Q: The site is mostly loops, where glycines and prolines offer little to grip and acidic side chains lie close by. How does a helical minibinder cover such a surface while accommodating its charge? The target is the small subunit of molybdopterin converting factor from Natrinema.

Target sequence: METEVTVYGPLRSATGDKTVVLEWAGGIVADALAALVDAYPRAASHLYDGDAVRASVRVSLAGDRAGLEEPVPEGAALAVVPAVQGGSRH

Starting binder: MSEDALAREVAEILRGMSLKKIRYGLAFLRQSGPNPERILKLVMYLMRKGGIPEAELEEARRVVEEMAGSPRMRRFHRRLLAVFEEAVRRRQ

A model of the two together, with the target as the first chain:
Amino acid sequence: METEVTVYGPLRSATGDKTVVLEWAGGIVADALAALVDAYPRAASHLYDGDAVRASVRVSLAGDRAGLEEPVPEGAALAVVPAVQGGSRH
Amino acid sequence: MSEDALAREVAEILRGMSLKKIRYGLAFLRQSGPNPERILKLVMYLMRKGGIPEAELEEARRVVEEMAGSPRMRRFHRRLLAVFEEAVRRRQ
Repeated sequence: METEVTVYGPLRSATGDKTVVLEWAGGIVADALAALVDAYPRAASHLYDGDAVRASVRVSLAGDRAGLEEPVPEGAALAVVPAVQGGSRH
Repeated sequence: MSEDALAREVAEILRGMSLKKIRYGLAFLRQSGPNPERILKLVMYLMRKGGIPEAELEEARRVVEEMAGSPRMRRFHRRLLAVFEEAVRRRQ
């Protein structure tokens, strides 16, 4: 199953692109995040605190905010906004 | 709780959901086929969205898991498809 995923902030450095096509078995939003990290391991620190998805991570499914348990149908695009840790460089 | 009772509970929950979310659930259900893990995830999502108490969620989990690996899973999948399709028809 292929899902278009748009990523934001430091996730773009992890994926190398603004939008990627995630090839995965399908499932719920939580499964999609796990598959994204499997494909792009550098995304893990932005999305997870240990085994748990960081509370500041936001996901939309087809333009609507989605919880981790929401089913992801084929053809529905995801957008993932990561936790932004300490933007204090300025 | 029986698979019929579970399907009726799902039907009741769908009455409180938007057409967009019902259509996404239907698409997910069609793509999943009679896959027990995916049907379980869908059922748990729906029941939580419907505010169903944790004890009843756990009973529903057991019902779906008991069907896994038997012909009852394909029948339940068809029953859920009919429930979702009816919910879509009512809203169109």

A: The starting design lays aromatic side chains from its second and third helices over the prolines, and pairs lysines and an arginine with the acids. Every structure and outcome here is a prediction, with nothing measured.

Q: What happens with leucine in place of the binder's Phe28 and glutamate in place of Arg48?

A: The variant is predicted to bind far more weakly, and has no reliable pose. Phe28 originally rests on the target's Gly27 and Pro71, while Arg48 forms a salt bridge with target Glu69. A smaller side chain or charge repulsion could be responsible.

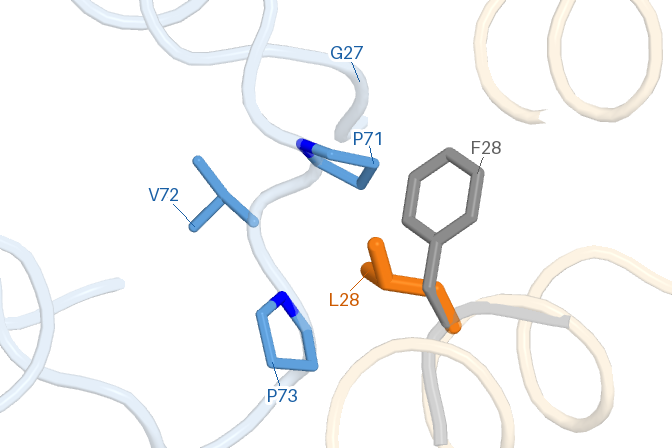
Leucine in place of Phe28, overlaid on the earlier pose near Gly27 and Pro71, with the old side chain gray, the new orange and target residues blue. These views use one predicted model apiece and draw its polar contacts as dashes; the text goes by what most predictions agree on, which may be fewer bonds.

Q: And alanine in place of the binder's Glu56?

A: The score is essentially unchanged. Neither residue at this fourth-helix position holds a contact with the target, and the parent sequence stays.

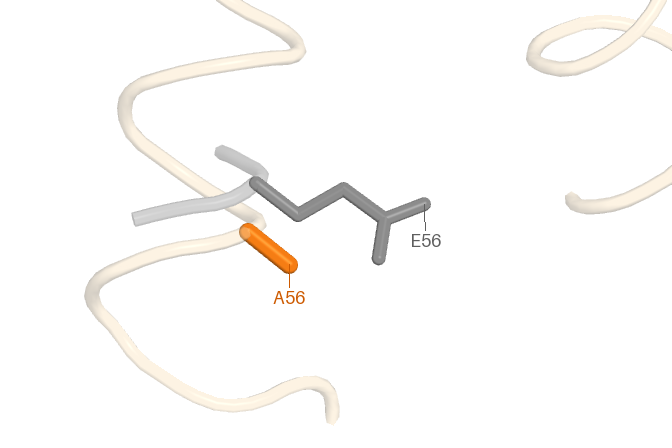
Alanine in place of Glu56, with no target residue nearby.

Q: What about leucine in place of Phe28 with methionine in place of Leu42?

A: This is a much poorer predicted binder, with no dependable placement. Leu42, on the third helix, only grazes target Pro71 in the parent sequence. Both trials with Leu28 fare badly, suggesting that the ring matters, though neither isolates that swap.

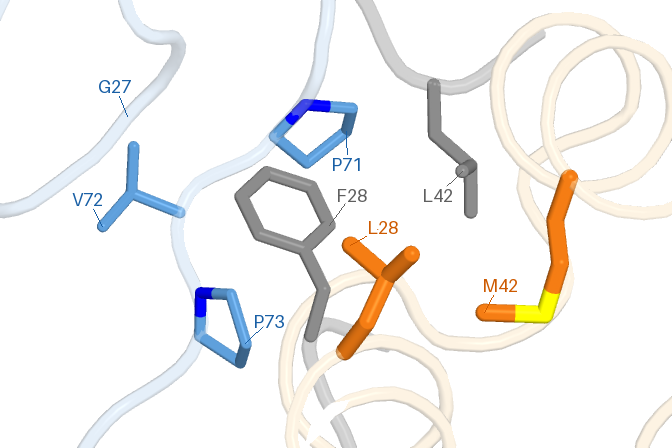
Leucine in place of Phe28 and methionine in place of Leu42, near Gly27 and Pro71.

Q: How does leucine in place of Arg38 fare?

A: It is expected to be a stronger binder and becomes the parent sequence. The third-helix arginine hydrogen-bonds to the backbone of target Ala25 and lies against Gly26, whereas leucine just brushes Gly26 and Gly27. The binder's Gln31 also trades target Pro73 for Met1. These contacts do not readily explain the gain.

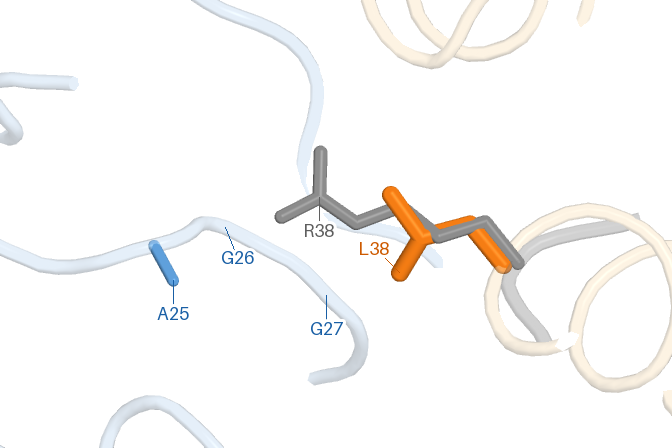
Leucine in place of Arg38, beside Ala25, Gly26 and Gly27.

Q: And glutamate in place of the binder's Asp4?

A: Predicted binding is about the same, so the swap is left behind. It preserves the charge at a first-helix position with no lasting target contact.

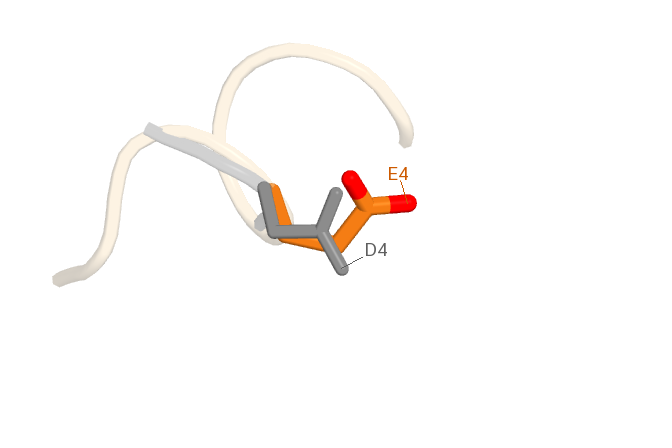
Glutamate in place of Asp4, with no target residue nearby.

Q: What comes of tyrosine in place of Phe28 and leucine in place of Gln31?

A: The pair is far inferior by the score, and the pose becomes uncertain. In the parent sequence, Gln31 touches the target's Met1 and Glu74 and hydrogen-bonds to the Glu74 backbone. Leucine's side chain cannot make that bond, but the ring's new hydroxyl could also matter.

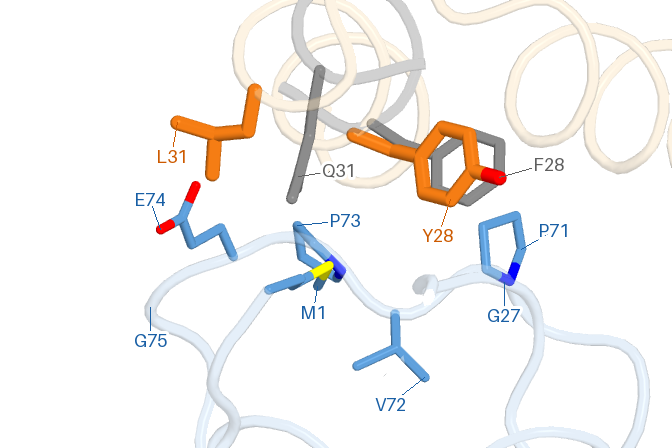
Tyrosine in place of Phe28 and leucine in place of Gln31, near Met1, Pro71 and Glu74.

Q: And tyrosine in place of Phe28 with alanine in place of Ser32?

A: This variant is predicted to bind more tightly, and both swaps carry forward. Tyr28 keeps the target's Gly27 and Pro71 and reaches Pro73, while position 32 makes no steady contact before or after. Either swap could be helping. Tyrosine is evidently tolerated, which casts suspicion on Leu31 in the previous trial. Yet Gln31 loses its hydrogen bond here, so that bond alone seems an inadequate explanation.

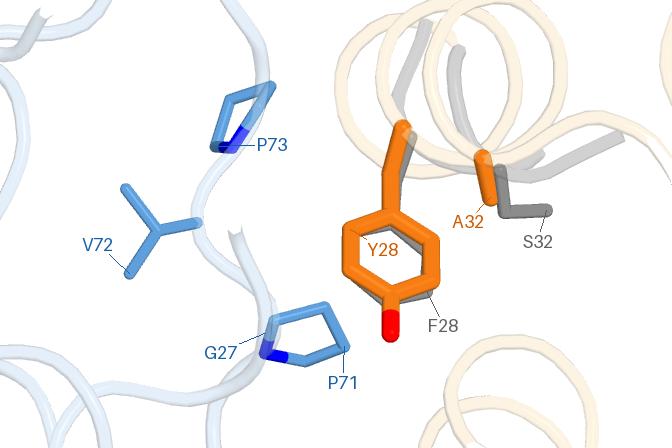
Tyrosine in place of Phe28 and alanine in place of Ser32, near Gly27, Pro71 and Pro73.

Q: What about glycine in place of Lys20 and glutamate in place of Arg48?

A: A much weaker binder is expected, with no convincing pose. The swaps remove salt bridges to the target's Asp64 and Glu69, respectively. Glycine may also loosen the second helix, and glutamate would face another acid, but their effects cannot be separated.

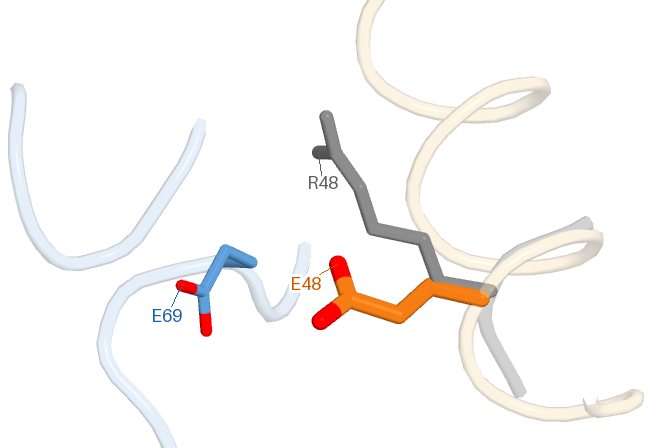
Glutamate in place of Arg48, beside Glu69.

Q: And asparagine in place of Lys41?

A: By the score it is far inferior, and it cannot be placed reliably. From the third helix, Lys41 lays its hydrocarbon stem against target Ile28 and pairs its charged tip with Asp31. Short, neutral asparagine probably serves neither role.

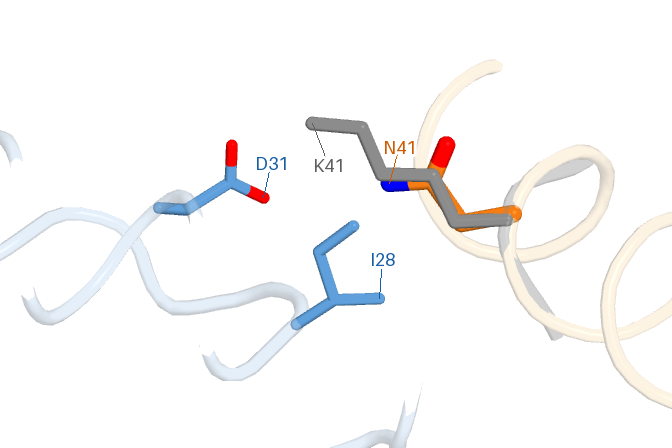
Asparagine in place of Lys41, near Ile28 and Asp31.

Q: How does leucine in place of Tyr24 do?

A: It is a better predicted binder and becomes the parent sequence. Like the tyrosine, it sits against the target's Ala62 and Pro73. The binder's Lys20 now packs against Ala62 and hydrogen-bonds to its backbone, and Ala27 meets Pro73. The smaller side chain may let the second helix settle closer.

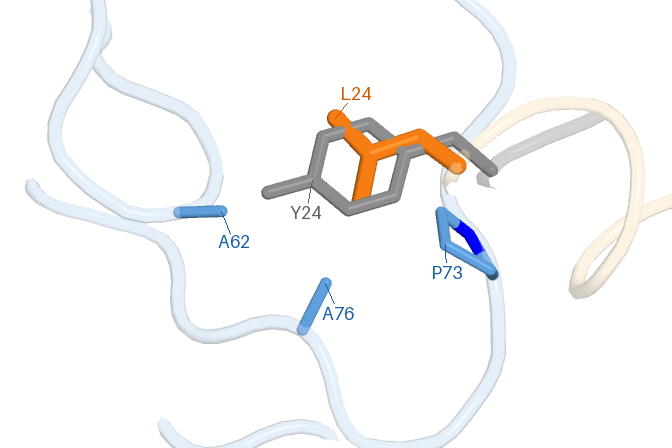
Leucine in place of Tyr24, near Ala62, Pro73 and Ala76.

Q: What about leucine in place of the binder's Gly25 and methionine in place of Leu38?

A: The score hardly moves, and neither swap is kept. Leu25 adds a contact with target Pro71, while Met38 only skims target Gly27. The binder's Lys20 and Ala27 lose their packing on Ala62 and Pro73, so gains and losses may cancel.

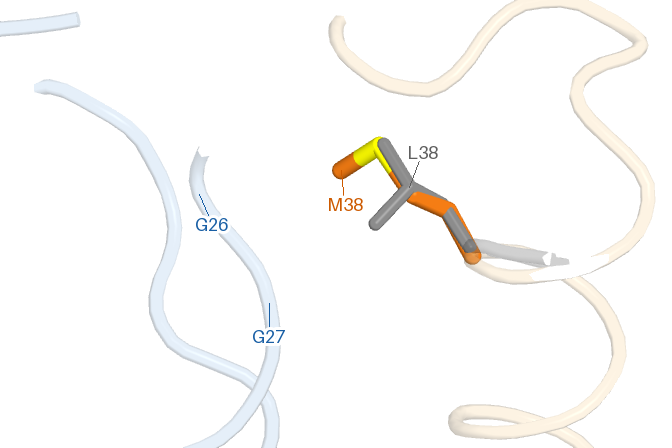
Methionine in place of Leu38, beside Gly26 and Gly27.

Q: And glutamate in place of Lys21 with tyrosine in place of Leu42?

A: Together they are predicted to bind much more weakly. Position 21 loses its salt bridge to target Glu70, while Tyr42 touches Pro71 as leucine does. Packing also disappears between the binder's Lys20 and Leu24 and target Ala62, and between Arg48 and target Glu69. Reversing a charge beside acids is a plausible cause, though tyrosine's bulk may contribute.

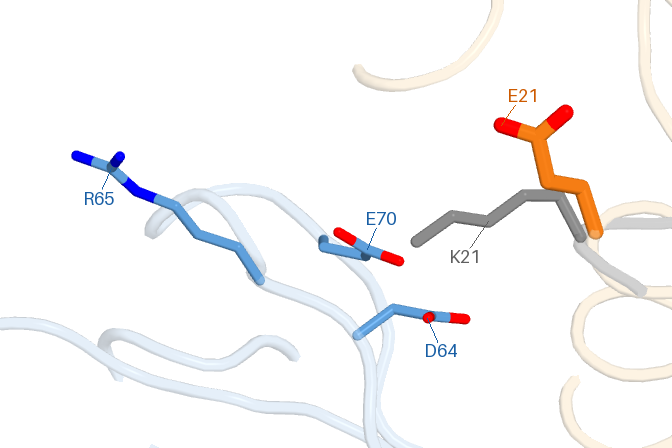
Glutamate in place of Lys21, near Asp64, Arg65 and Glu70.

Q: What does alanine in place of Glu56 do in this parent sequence?

A: Again it is neither superior nor inferior by the score. The position still has no steady target contact, and glutamate stays.

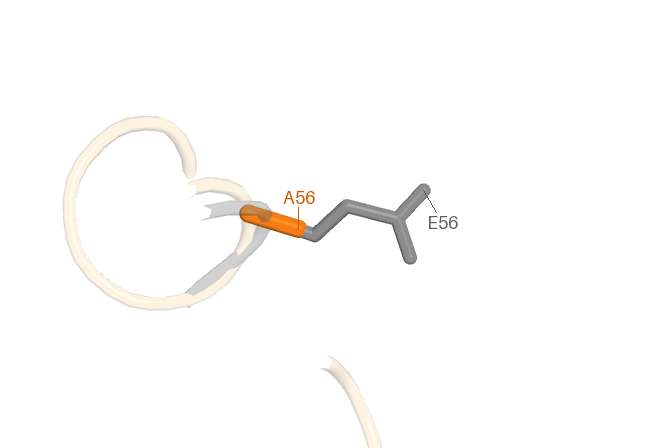
Alanine in place of Glu56, with no target residue in range.

Q: And lysine in place of Tyr28?

A: The result is a far poorer predicted binder, without a trustworthy pose. Tyrosine spans the target's Gly27, Pro71 and Pro73. That uncharged patch probably suits a flat ring better than a flexible, charged chain, despite the acids nearby.

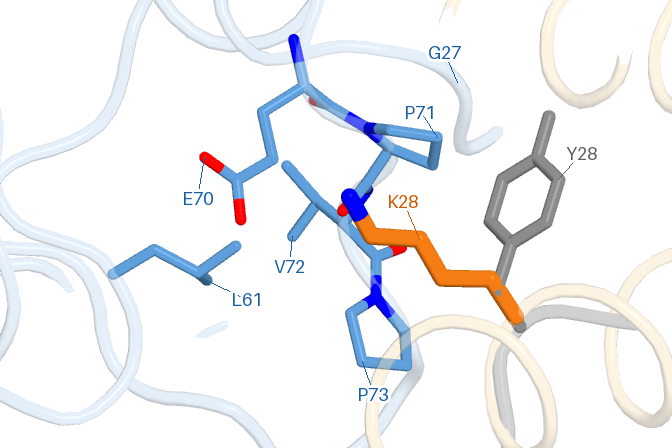
Lysine in place of Tyr28, overlaid on the earlier pose near Gly27, Pro71 and Pro73.

Q: What about valine in place of the binder's Ala27 and phenylalanine in place of Tyr28?

A: Predicted binding stays roughly level, so the parent sequence stands. Valine touches target Pro73 as alanine does, and phenylalanine keeps tyrosine's contacts while adding Val72. The hydroxyl appears dispensable, at least alongside valine.

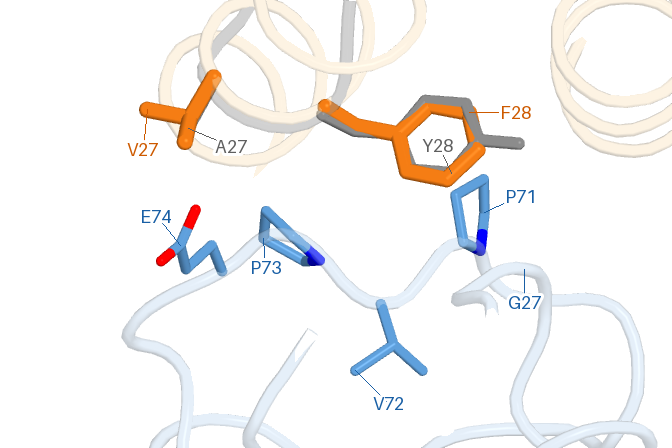
Valine in place of Ala27 and phenylalanine in place of Tyr28, near Gly27, Pro71, Val72 and Pro73.

Q: And proline in place of Ala27?

A: This is expected to be a much weaker binder. Proline still touches target Pro73, but the binder's Lys20 and Leu24 stop packing on Ala62. Lacking a backbone amide hydrogen, proline may distort the second helix and shift those residues.

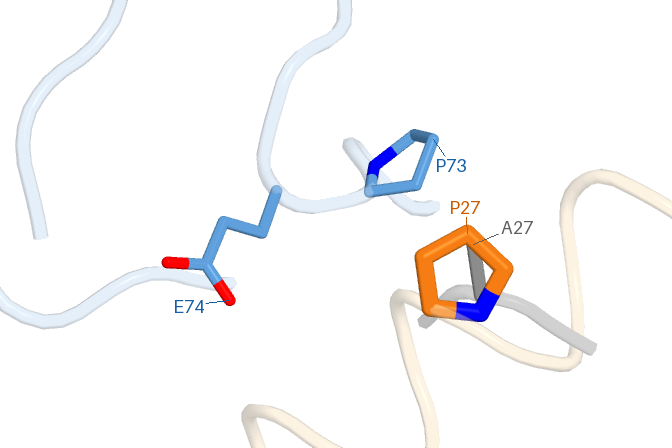
Proline in place of Ala27, beside Pro73 and Glu74.

Q: Which design is best overall?

A: The one with Leu24, Tyr28, Ala32 and Leu38. It is far superior to the start by the score, and its interface is predicted with confidence.

Final binder: MSEDALAREVAEILRGMSLKKIRLGLAYLRQAGPNPELILKLVMYLMRKGGIPEAELEEARRVVEEMAGSPRMRRFHRRLLAVFEEAVRRRQ

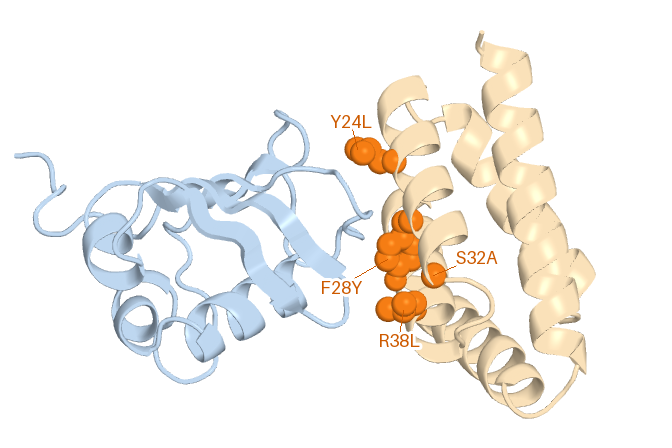
The final complex, with the target pale blue, the binder pale orange and side chains that differ from the start as orange spheres.

Q: What does this target want from a binder?

A: The predictions favor a nonpolar center bordered by positive charges. On the binder, an aromatic ring at 28 covers the target's Gly27, Pro71 and Pro73. Leucine at 24 and a small, nonpolar residue at 27 also meet Pro73, while Leu42 and Tyr45 lie against Pro71. At the edge, Gln31 touches target Met1 and Glu74, and leucine is preferred to arginine at 38.

The binder's Lys20, Lys21, Lys41 and Arg48 pair with the target's Asp64, Glu70, Asp31 and Glu69, respectively, though only Lys41 is tested alone. The predictions argue against asparagine at 41, lysine at 28 and proline at 27. Less certainly, because the swaps come in pairs, they disfavor acids at 21 or 48, glycine at 20, and leucine at 28 or 31.